Scientist: The target is an archaeal sugar-phosphate isomerase of the RpiB/LacA/LacB family: MKKTIYLGFDHGAFQVRGFVRRYLGEKQVAYKDFSKEKLDPSDDYPDAVVPAAKAAAKDGSFAIVGCSSGTGSSIAANKVKGIRAAPLHDETLVYLARLHNDLNCLALRGMIFSSDIQMQTAGSYINLLSIKHTSVTEQEVRKLVKVFLETEFEGGRHQKRIEKIE

The starting nanobody, numbered sequentially like the target, is: QVQLVESGGGLVQPGGSLRLSCVASGFTVSGRSMNWFRQAPGKEREFVAGVESRKGRTYYADSVKGRFTVSRDDAKNTVYLQMNSLKPEDTGVYYCKRSQGFFTDALWGQGTQVTVSS

In silico complex, binder last:
Amino acid sequence: MKKTIYLGFDHGAFQVRGFVRRYLGEKQVAYKDFSKEKLDPSDDYPDAVVPAAKAAAKDGSFAIVGCSSGTGSSIAANKVKGIRAAPLHDETLVYLARLHNDLNCLALRGMIFSSDIQMQTAGSYINLLSIKHTSVTEQEVRKLVKVFLETEFEGGRHQKRIEKIE
Amino acid sequence: QVQLVESGGGLVQPGGSLRLSCVASGFTVSGRSMNWFRQAPGKEREFVAGVESRKGRTYYADSVKGRFTVSRDDAKNTVYLQMNSLKPEDTGVYYCKRSQGFFTDALWGQGTQVTVSS
Repeated sequence: MKKTIYLGFDHGAFQVRGFVRRYLGEKQVAYKDFSKEKLDPSDDYPDAVVPAAKAAAKDGSFAIVGCSSGTGSSIAANKVKGIRAAPLHDETLVYLARLHNDLNCLALRGMIFSSDIQMQTAGSYINLLSIKHTSVTEQEVRKLVKVFLETEFEGGRHQKRIEKIE
Repeated sequence: QVQLVESGGGLVQPGGSLRLSCVASGFTVSGRSMNWFRQAPGKEREFVAGVESRKGRTYYADSVKGRFTVSRDDAKNTVYLQMNSLKPEDTGVYYCKRSQGFFTDALWGQGTQVTVSS
């Protein structure tokens, strides 16, 4: 039986949503998208992420979620029983998360953040001087999704570890 | 019909050997992550040995290292578990499992009984 993948993106990852939908369409993978139909700069990522994660858990399938950094989406998805989510931006880490951790929810970032952070020696605190961001490319997103869908869980010694999380 | 069927279990004395077979139907085992688990009465199912999908590397639980060998025979579409130097604590039902991915559901066999009695 072909599985359905569940999607949930906010405005911060709306462009990435488009890249994911294009890839899934090209690969003829069925999906259900809980994101807003149109870009809504005021939407809240849990409103799309949590329904996608719940549907994936119920269906025994996968979800792909996202927000600006991917962090919030991963946190929200992980509150759903049966979901193992991580905010991953590197093909090798996606591969290892599937292989070793049976990752079933990939949290993508919509933006690549960089900053000029300086630690103040007096007072011992981080002084954030600026935050900048750039767009994530379609090619990067396609590579991550490909690895996510095509990598099987290894099982083995990792099976017992996963069972402890549940 | 997609299934896994284990065989080769039986009663054996401590120190003996058995070879378990897991025959796959409806899919090929080549390039798949295939694992053996066992379950003793009243205990949780535990990992025994497995072969990785991509590189074919093998992995073993500490309790069976050096005594058990897992292998995959693509021509026969079969996964084997060679069990040597068997101990009473190896007693249980042995299950073969195909690991899951987005395109591949997890699949368990029905199991084969191994009894090691002194």

Colleague: Every structure and outcome here comes from prediction, with no binding measured.

Scientist: Give me a call on the first round, N35Q+D105G: keep, cut, or indifferent?

Colleague: Cut; predicted binding worsens sharply. In the starting design, our reference, N35 in CDR1 hydrogen-bonds to the backbone of target E154 and G156, while D105 in CDR3 forms a salt bridge with target K3. Glutamine may overreach, and glycine gives up the charge. The variant cannot be placed reliably, and either mutation could be responsible.

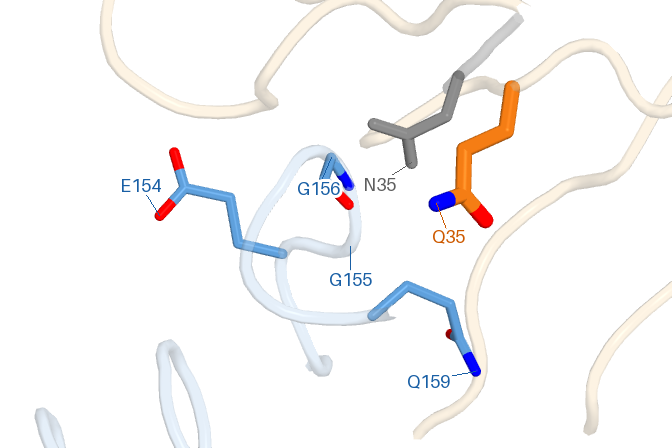
N35Q near target E154, G155, G156 and Q159, with the old side chain gray, the new one orange and target residues blue. In every panel, a dashed line is a polar contact in that particular model; some don't hold up in repeat predictions, and the text doesn't count them.

Scientist: Is N35L+S99V predicted to strengthen or weaken binding?

Colleague: To weaken it greatly, leaving no convincing arrangement of the complex. S99 in CDR3 hydrogen-bonds to the backbone of target F153 and E154, beside the stretch N35 holds. Neither leucine nor valine has a side chain that can make such bonds, though this round cannot separate their effects.

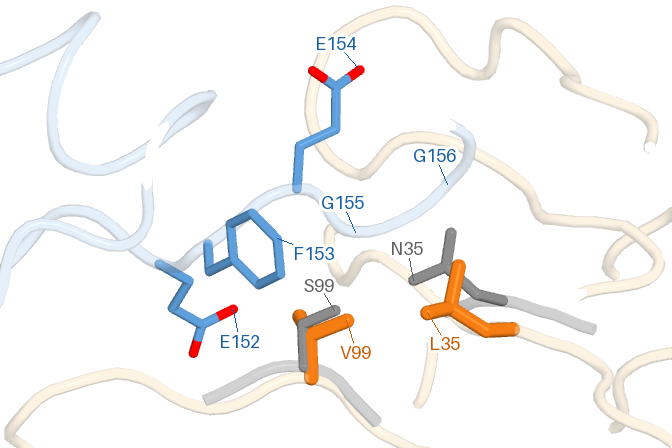
N35L+S99V beside target residues E152 through G156.

Scientist: Does G101Y+D105Q show enhanced predicted affinity over the reference?

Colleague: No, it is heavily diminished, and the binder's position becomes uncertain. Both CDR3 residues engage target K3, G101 through a backbone hydrogen bond and D105 through its charge. Tyrosine may crowd the loop, and neutral glutamine cannot form the salt bridge. Either could explain the loss.

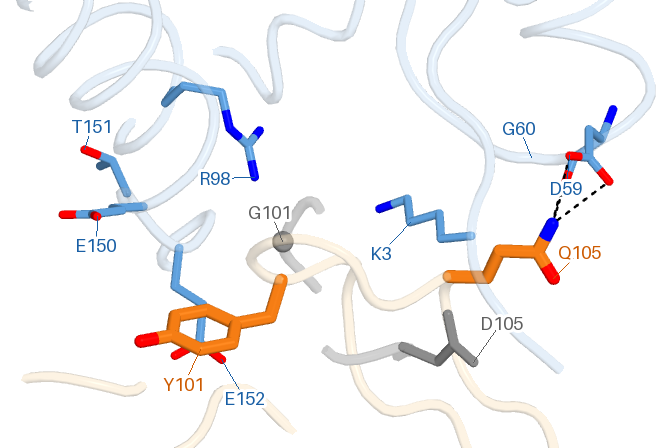
G101Y+D105Q with target K3, R98 and E150 through E152.

Scientist: Estimate whether R32Y+Q100W improves, impairs, or maintains binding.

Colleague: It likely impairs it severely, with no dependable complex predicted. R32 in CDR1 forms a salt bridge with target E152. Q100 in CDR3 hydrogen-bonds to target D102 and uses its backbone to bond with target R98 and F153. Large aromatics may fit these polar contacts poorly, but I cannot single one out.

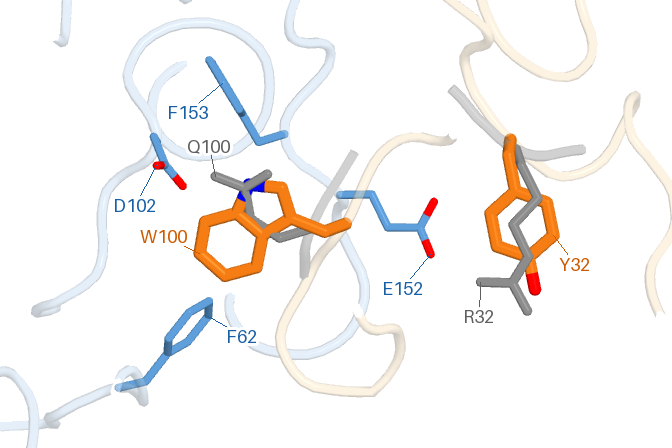
R32Y+Q100W near target F62, D102, E152 and F153.

Scientist: Is S33H predicted to be a stronger or weaker binder than the reference?

Colleague: Stronger, so it becomes the reference. The CDR1 serine touches only target E154, whereas histidine also reaches target L99, E152 and F153. The ring plausibly fills spare room while staying polar enough for its acidic neighbors. That seems to outweigh losing the bond from binder S99 to the target's E154 backbone.

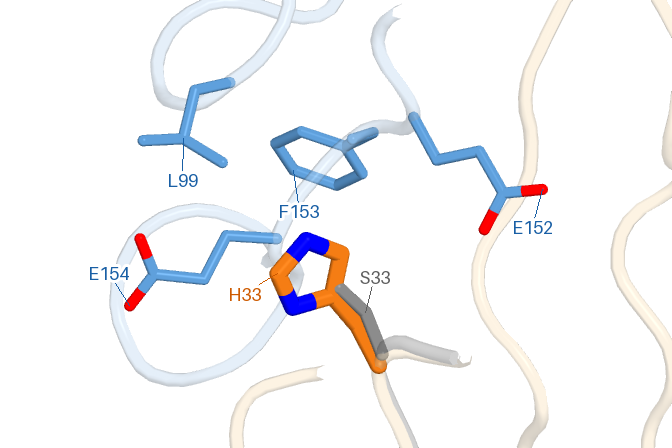
S33H with target L99, E152, F153 and E154.

Scientist: What is the call on G101N: keep, cut, or indifferent?

Colleague: Cut; predicted binding worsens. Glycine's backbone bond to target K3 gives way to an asparagine bond with the backbone of target E150, and the binder shifts. New contacts appear, including a salt bridge from binder R54 to target E91. However, binder H33 leaves target F153 and E154, and binder N35 loses its bond to E154. Making room for a side chain may pull CDR1 out of position.

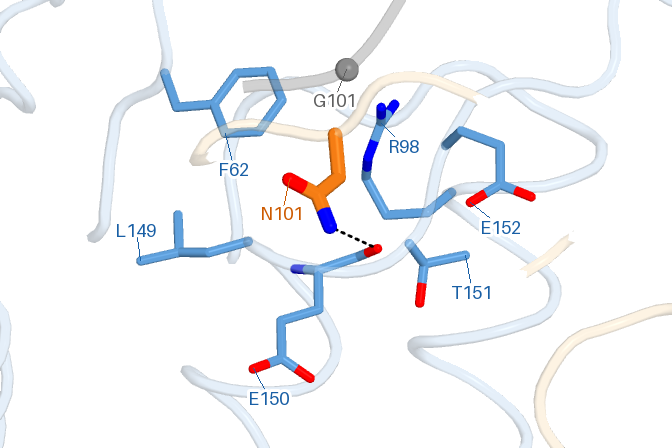
G101N near target F62, R98 and L149 through E152.

Scientist: Is F103L predicted to strengthen or weaken binding?

Colleague: To weaken it considerably. F103 in CDR3 rests against target V29 and L149, while leucine makes no lasting contact with the target. Binder H33 also loses touch with target F153. Being hydrophobic is apparently insufficient here; the patch seems to need the ring's reach and broad face.

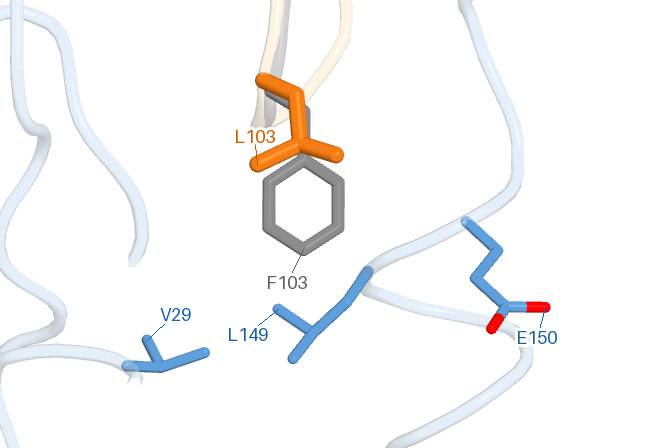
F103L beside target V29, L149 and E150.

Scientist: Does Y59E+G101N enhance predicted affinity over the reference?

Colleague: No, it is greatly diminished, and no trustworthy binding mode emerges. In the reference, Y59 in CDR2 lies against target E154 and G101 bonds to target K3. G101N alone does less harm, so Y59E probably adds to the damage, perhaps by replacing a ring with a negative charge beside the target's glutamate.

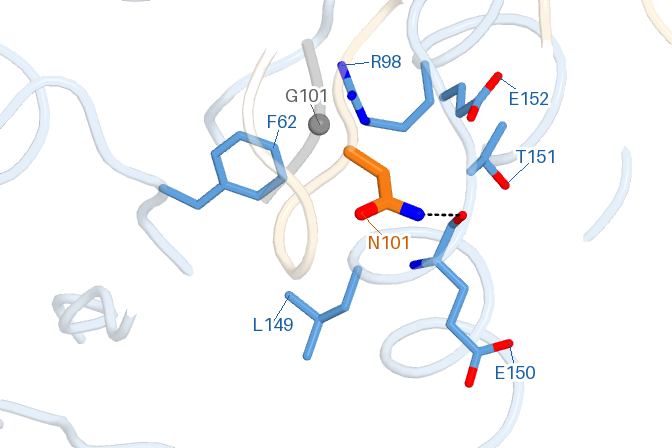
G101N, from Y59E+G101N, with target F62, R98 and L149 through E152.

Scientist: Would you estimate that N35V+F102Q improves, impairs, or maintains binding?

Colleague: It likely impairs it badly; the prediction cannot settle on a complex. Binder F102 in CDR3 nestles among target K3, I5, V29, F62 and L149, a largely hydrophobic site that should suit glutamine poorly. Valine, meanwhile, cannot reproduce N35's bonds to the target backbone. Both are plausible causes.

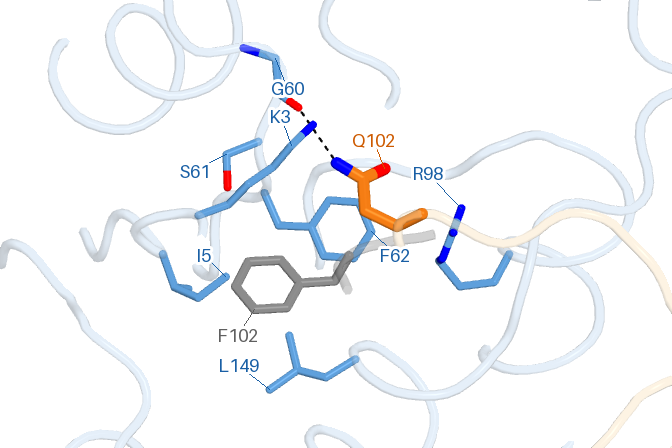
F102Q, from N35V+F102Q, among target K3, I5, F62 and L149.

Scientist: Is R32H a stronger or weaker binder in the predictions?

Colleague: Stronger, and it joins S33H in the reference. Arginine's salt bridge with target E152 becomes a hydrogen bond, with the histidine lying against that glutamate. Binder Y59 gains a bond to the target's E154 backbone, although binder H33 loses contact with target F153. A compact polar ring may fit here better than a long, flexible cation.

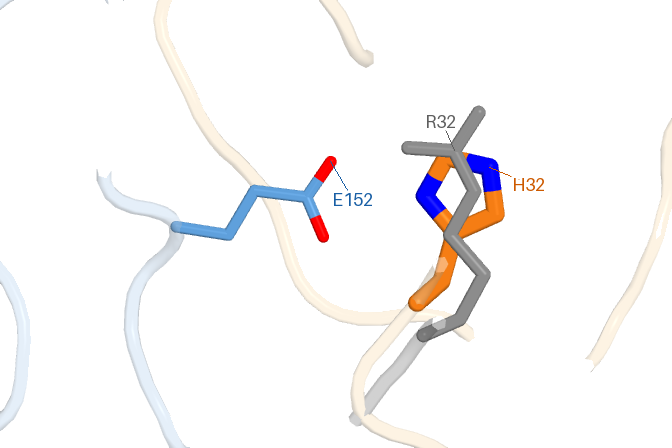
R32H beside target E152.

Scientist: Keep, cut, or indifferent on G101R?

Colleague: Cut; predicted binding falls steeply, and the binder has no clear placement. Glycine bonds to target K3 through its backbone, so that contact needs no side chain. Together with the asparagine and tyrosine variants, this suggests that the loop needs glycine's small size or its conformational freedom.

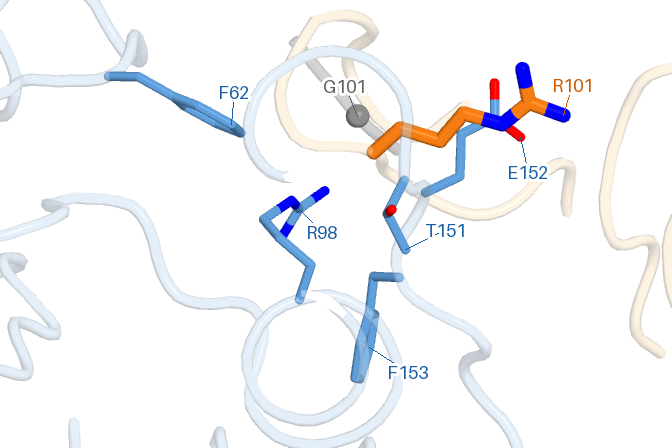
G101R laid onto the earlier design's pose, near target F62, R98 and T151 through F153.

Scientist: Is S99V on its own predicted to strengthen or weaken binding?

Colleague: To weaken it drastically, again without a credible complex. Serine bonds to the backbone of target F153. Valine removes the hydroxyl and branches right beside the binder's backbone, so lost bonding or crowding could be at work. This mutation may also have been enough to spoil N35L+S99V.

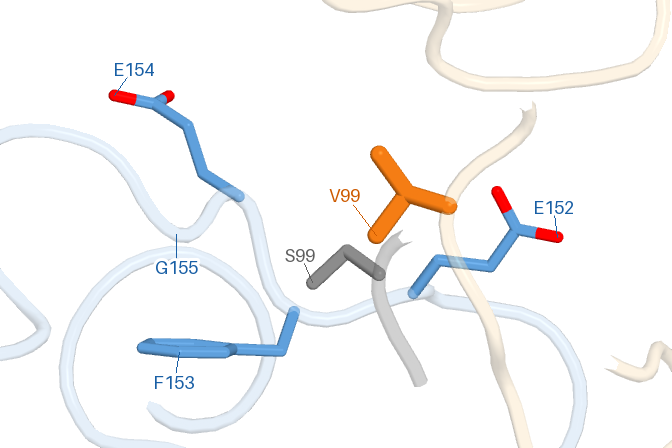
S99V alongside target E152 through G155.

Scientist: Does Q100K show enhanced predicted affinity?

Colleague: No, diminished. Lysine forms a salt bridge with target D102 and keeps the backbone bond to target F153, but it comes close to the positive target R84. The backbone bond to target R98 disappears, as does binder Y59's bond to target E154. Neutral glutamine probably suits a site with both charges nearby.

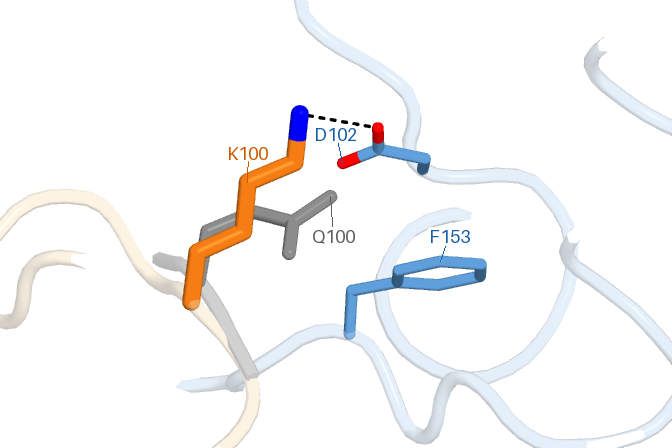
Q100K with target D102 and F153.

Scientist: Estimate whether S53R+S99M improves, impairs, or maintains binding.

Colleague: It likely improves it, and both mutations enter the reference. S53 in CDR2 has no persistent target contact, while arginine forms a salt bridge with target E152 and bonds to the backbone of target E150. Methionine trades S99's hydrogen bond for close contact with target F153 and E154. Binder H33 gains a backbone bond to target E152, and binder Y59 reaches target G156. On the other hand, binder K97 loses its bond to target Q159, and framework E44 nears the like-charged target E163.

Scientist: How does that square with S99V?

Colleague: Serine's hydroxyl is dispensable, at least alongside R53. Flexible, unbranched methionine may fit where valine cannot. Neither mutation appears alone, though, so the credit belongs to the pair.

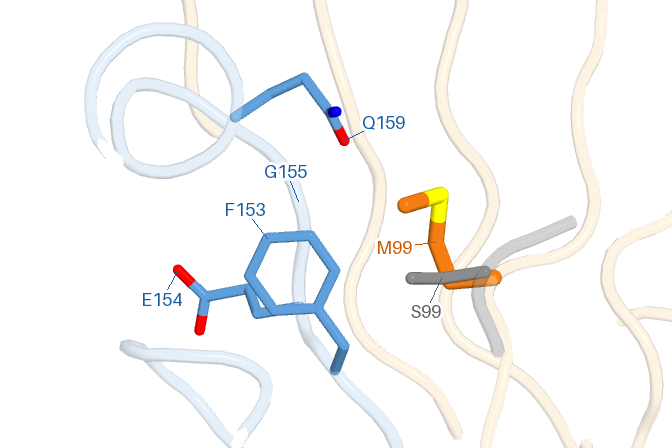
S99M, from S53R+S99M, near target F153, E154, G155 and Q159.

Scientist: Is R57H predicted to bind more strongly or more weakly than the reference?

Colleague: More weakly, so arginine stays. R57 in CDR2 forms a salt bridge with target E154, while histidine holds no stable target contact. Shorter and mostly uncharged, it probably cannot span the gap. At position 32, by contrast, histidine stays within reach of its glutamate.

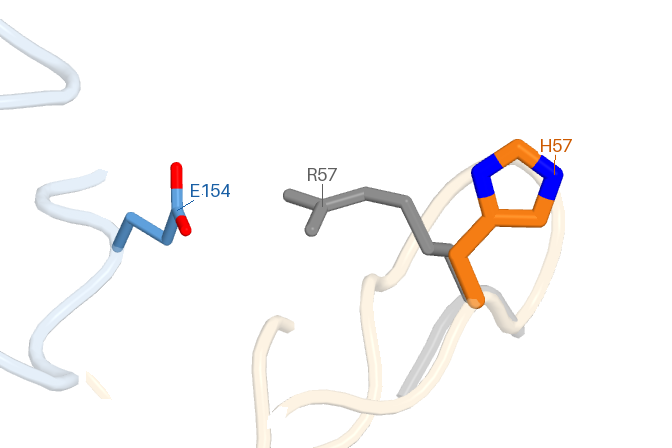
R57H near target E154.

Scientist: Which design comes out best overall?

Colleague: The one carrying R32H+S33H+S53R+S99M. Its predicted binding is far better than the starting design's, although the modelled interface is only moderately certain. Its sequence is: QVQLVESGGGLVQPGGSLRLSCVASGFTVSGHHMNWFRQAPGKEREFVAGVERRKGRTYYADSVKGRFTVSRDDAKNTVYLQMNSLKPEDTGVYYCKRMQGFFTDALWGQGTQVTVSS

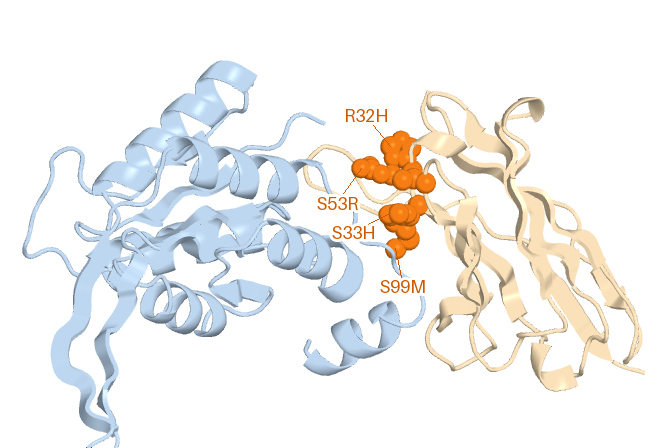
The whole final complex, with the target pale blue, the binder pale orange and side chains that differ from the start as orange spheres.

Scientist: So what does this target want from a binder?

Colleague: The predictions favor a close fit around the target's acidic loop from E150 to G156. On the binder, that means compact polar rings at 32 and 33, and arginines at 53 and 57 reaching target E152 and E154. Y59 lies along the loop and N35 bonds to its backbone. Methionine suits 99, at least when paired with R53.

In CDR3, they favor neutral Q100, glycine at 101, and the aromatic rings of F102 and F103 on the hydrophobic patch around target V29 and L149, with D105 pairing with target K3. The case for N35, F102 and D105 is less direct, since they change only in combination with other positions.

The predictions argue against adding a side chain at binder position 101, placing valine at 99, or shortening F103 or R57. They also discourage charges that land near their own kind, such as lysine at 100 and probably glutamate at 59.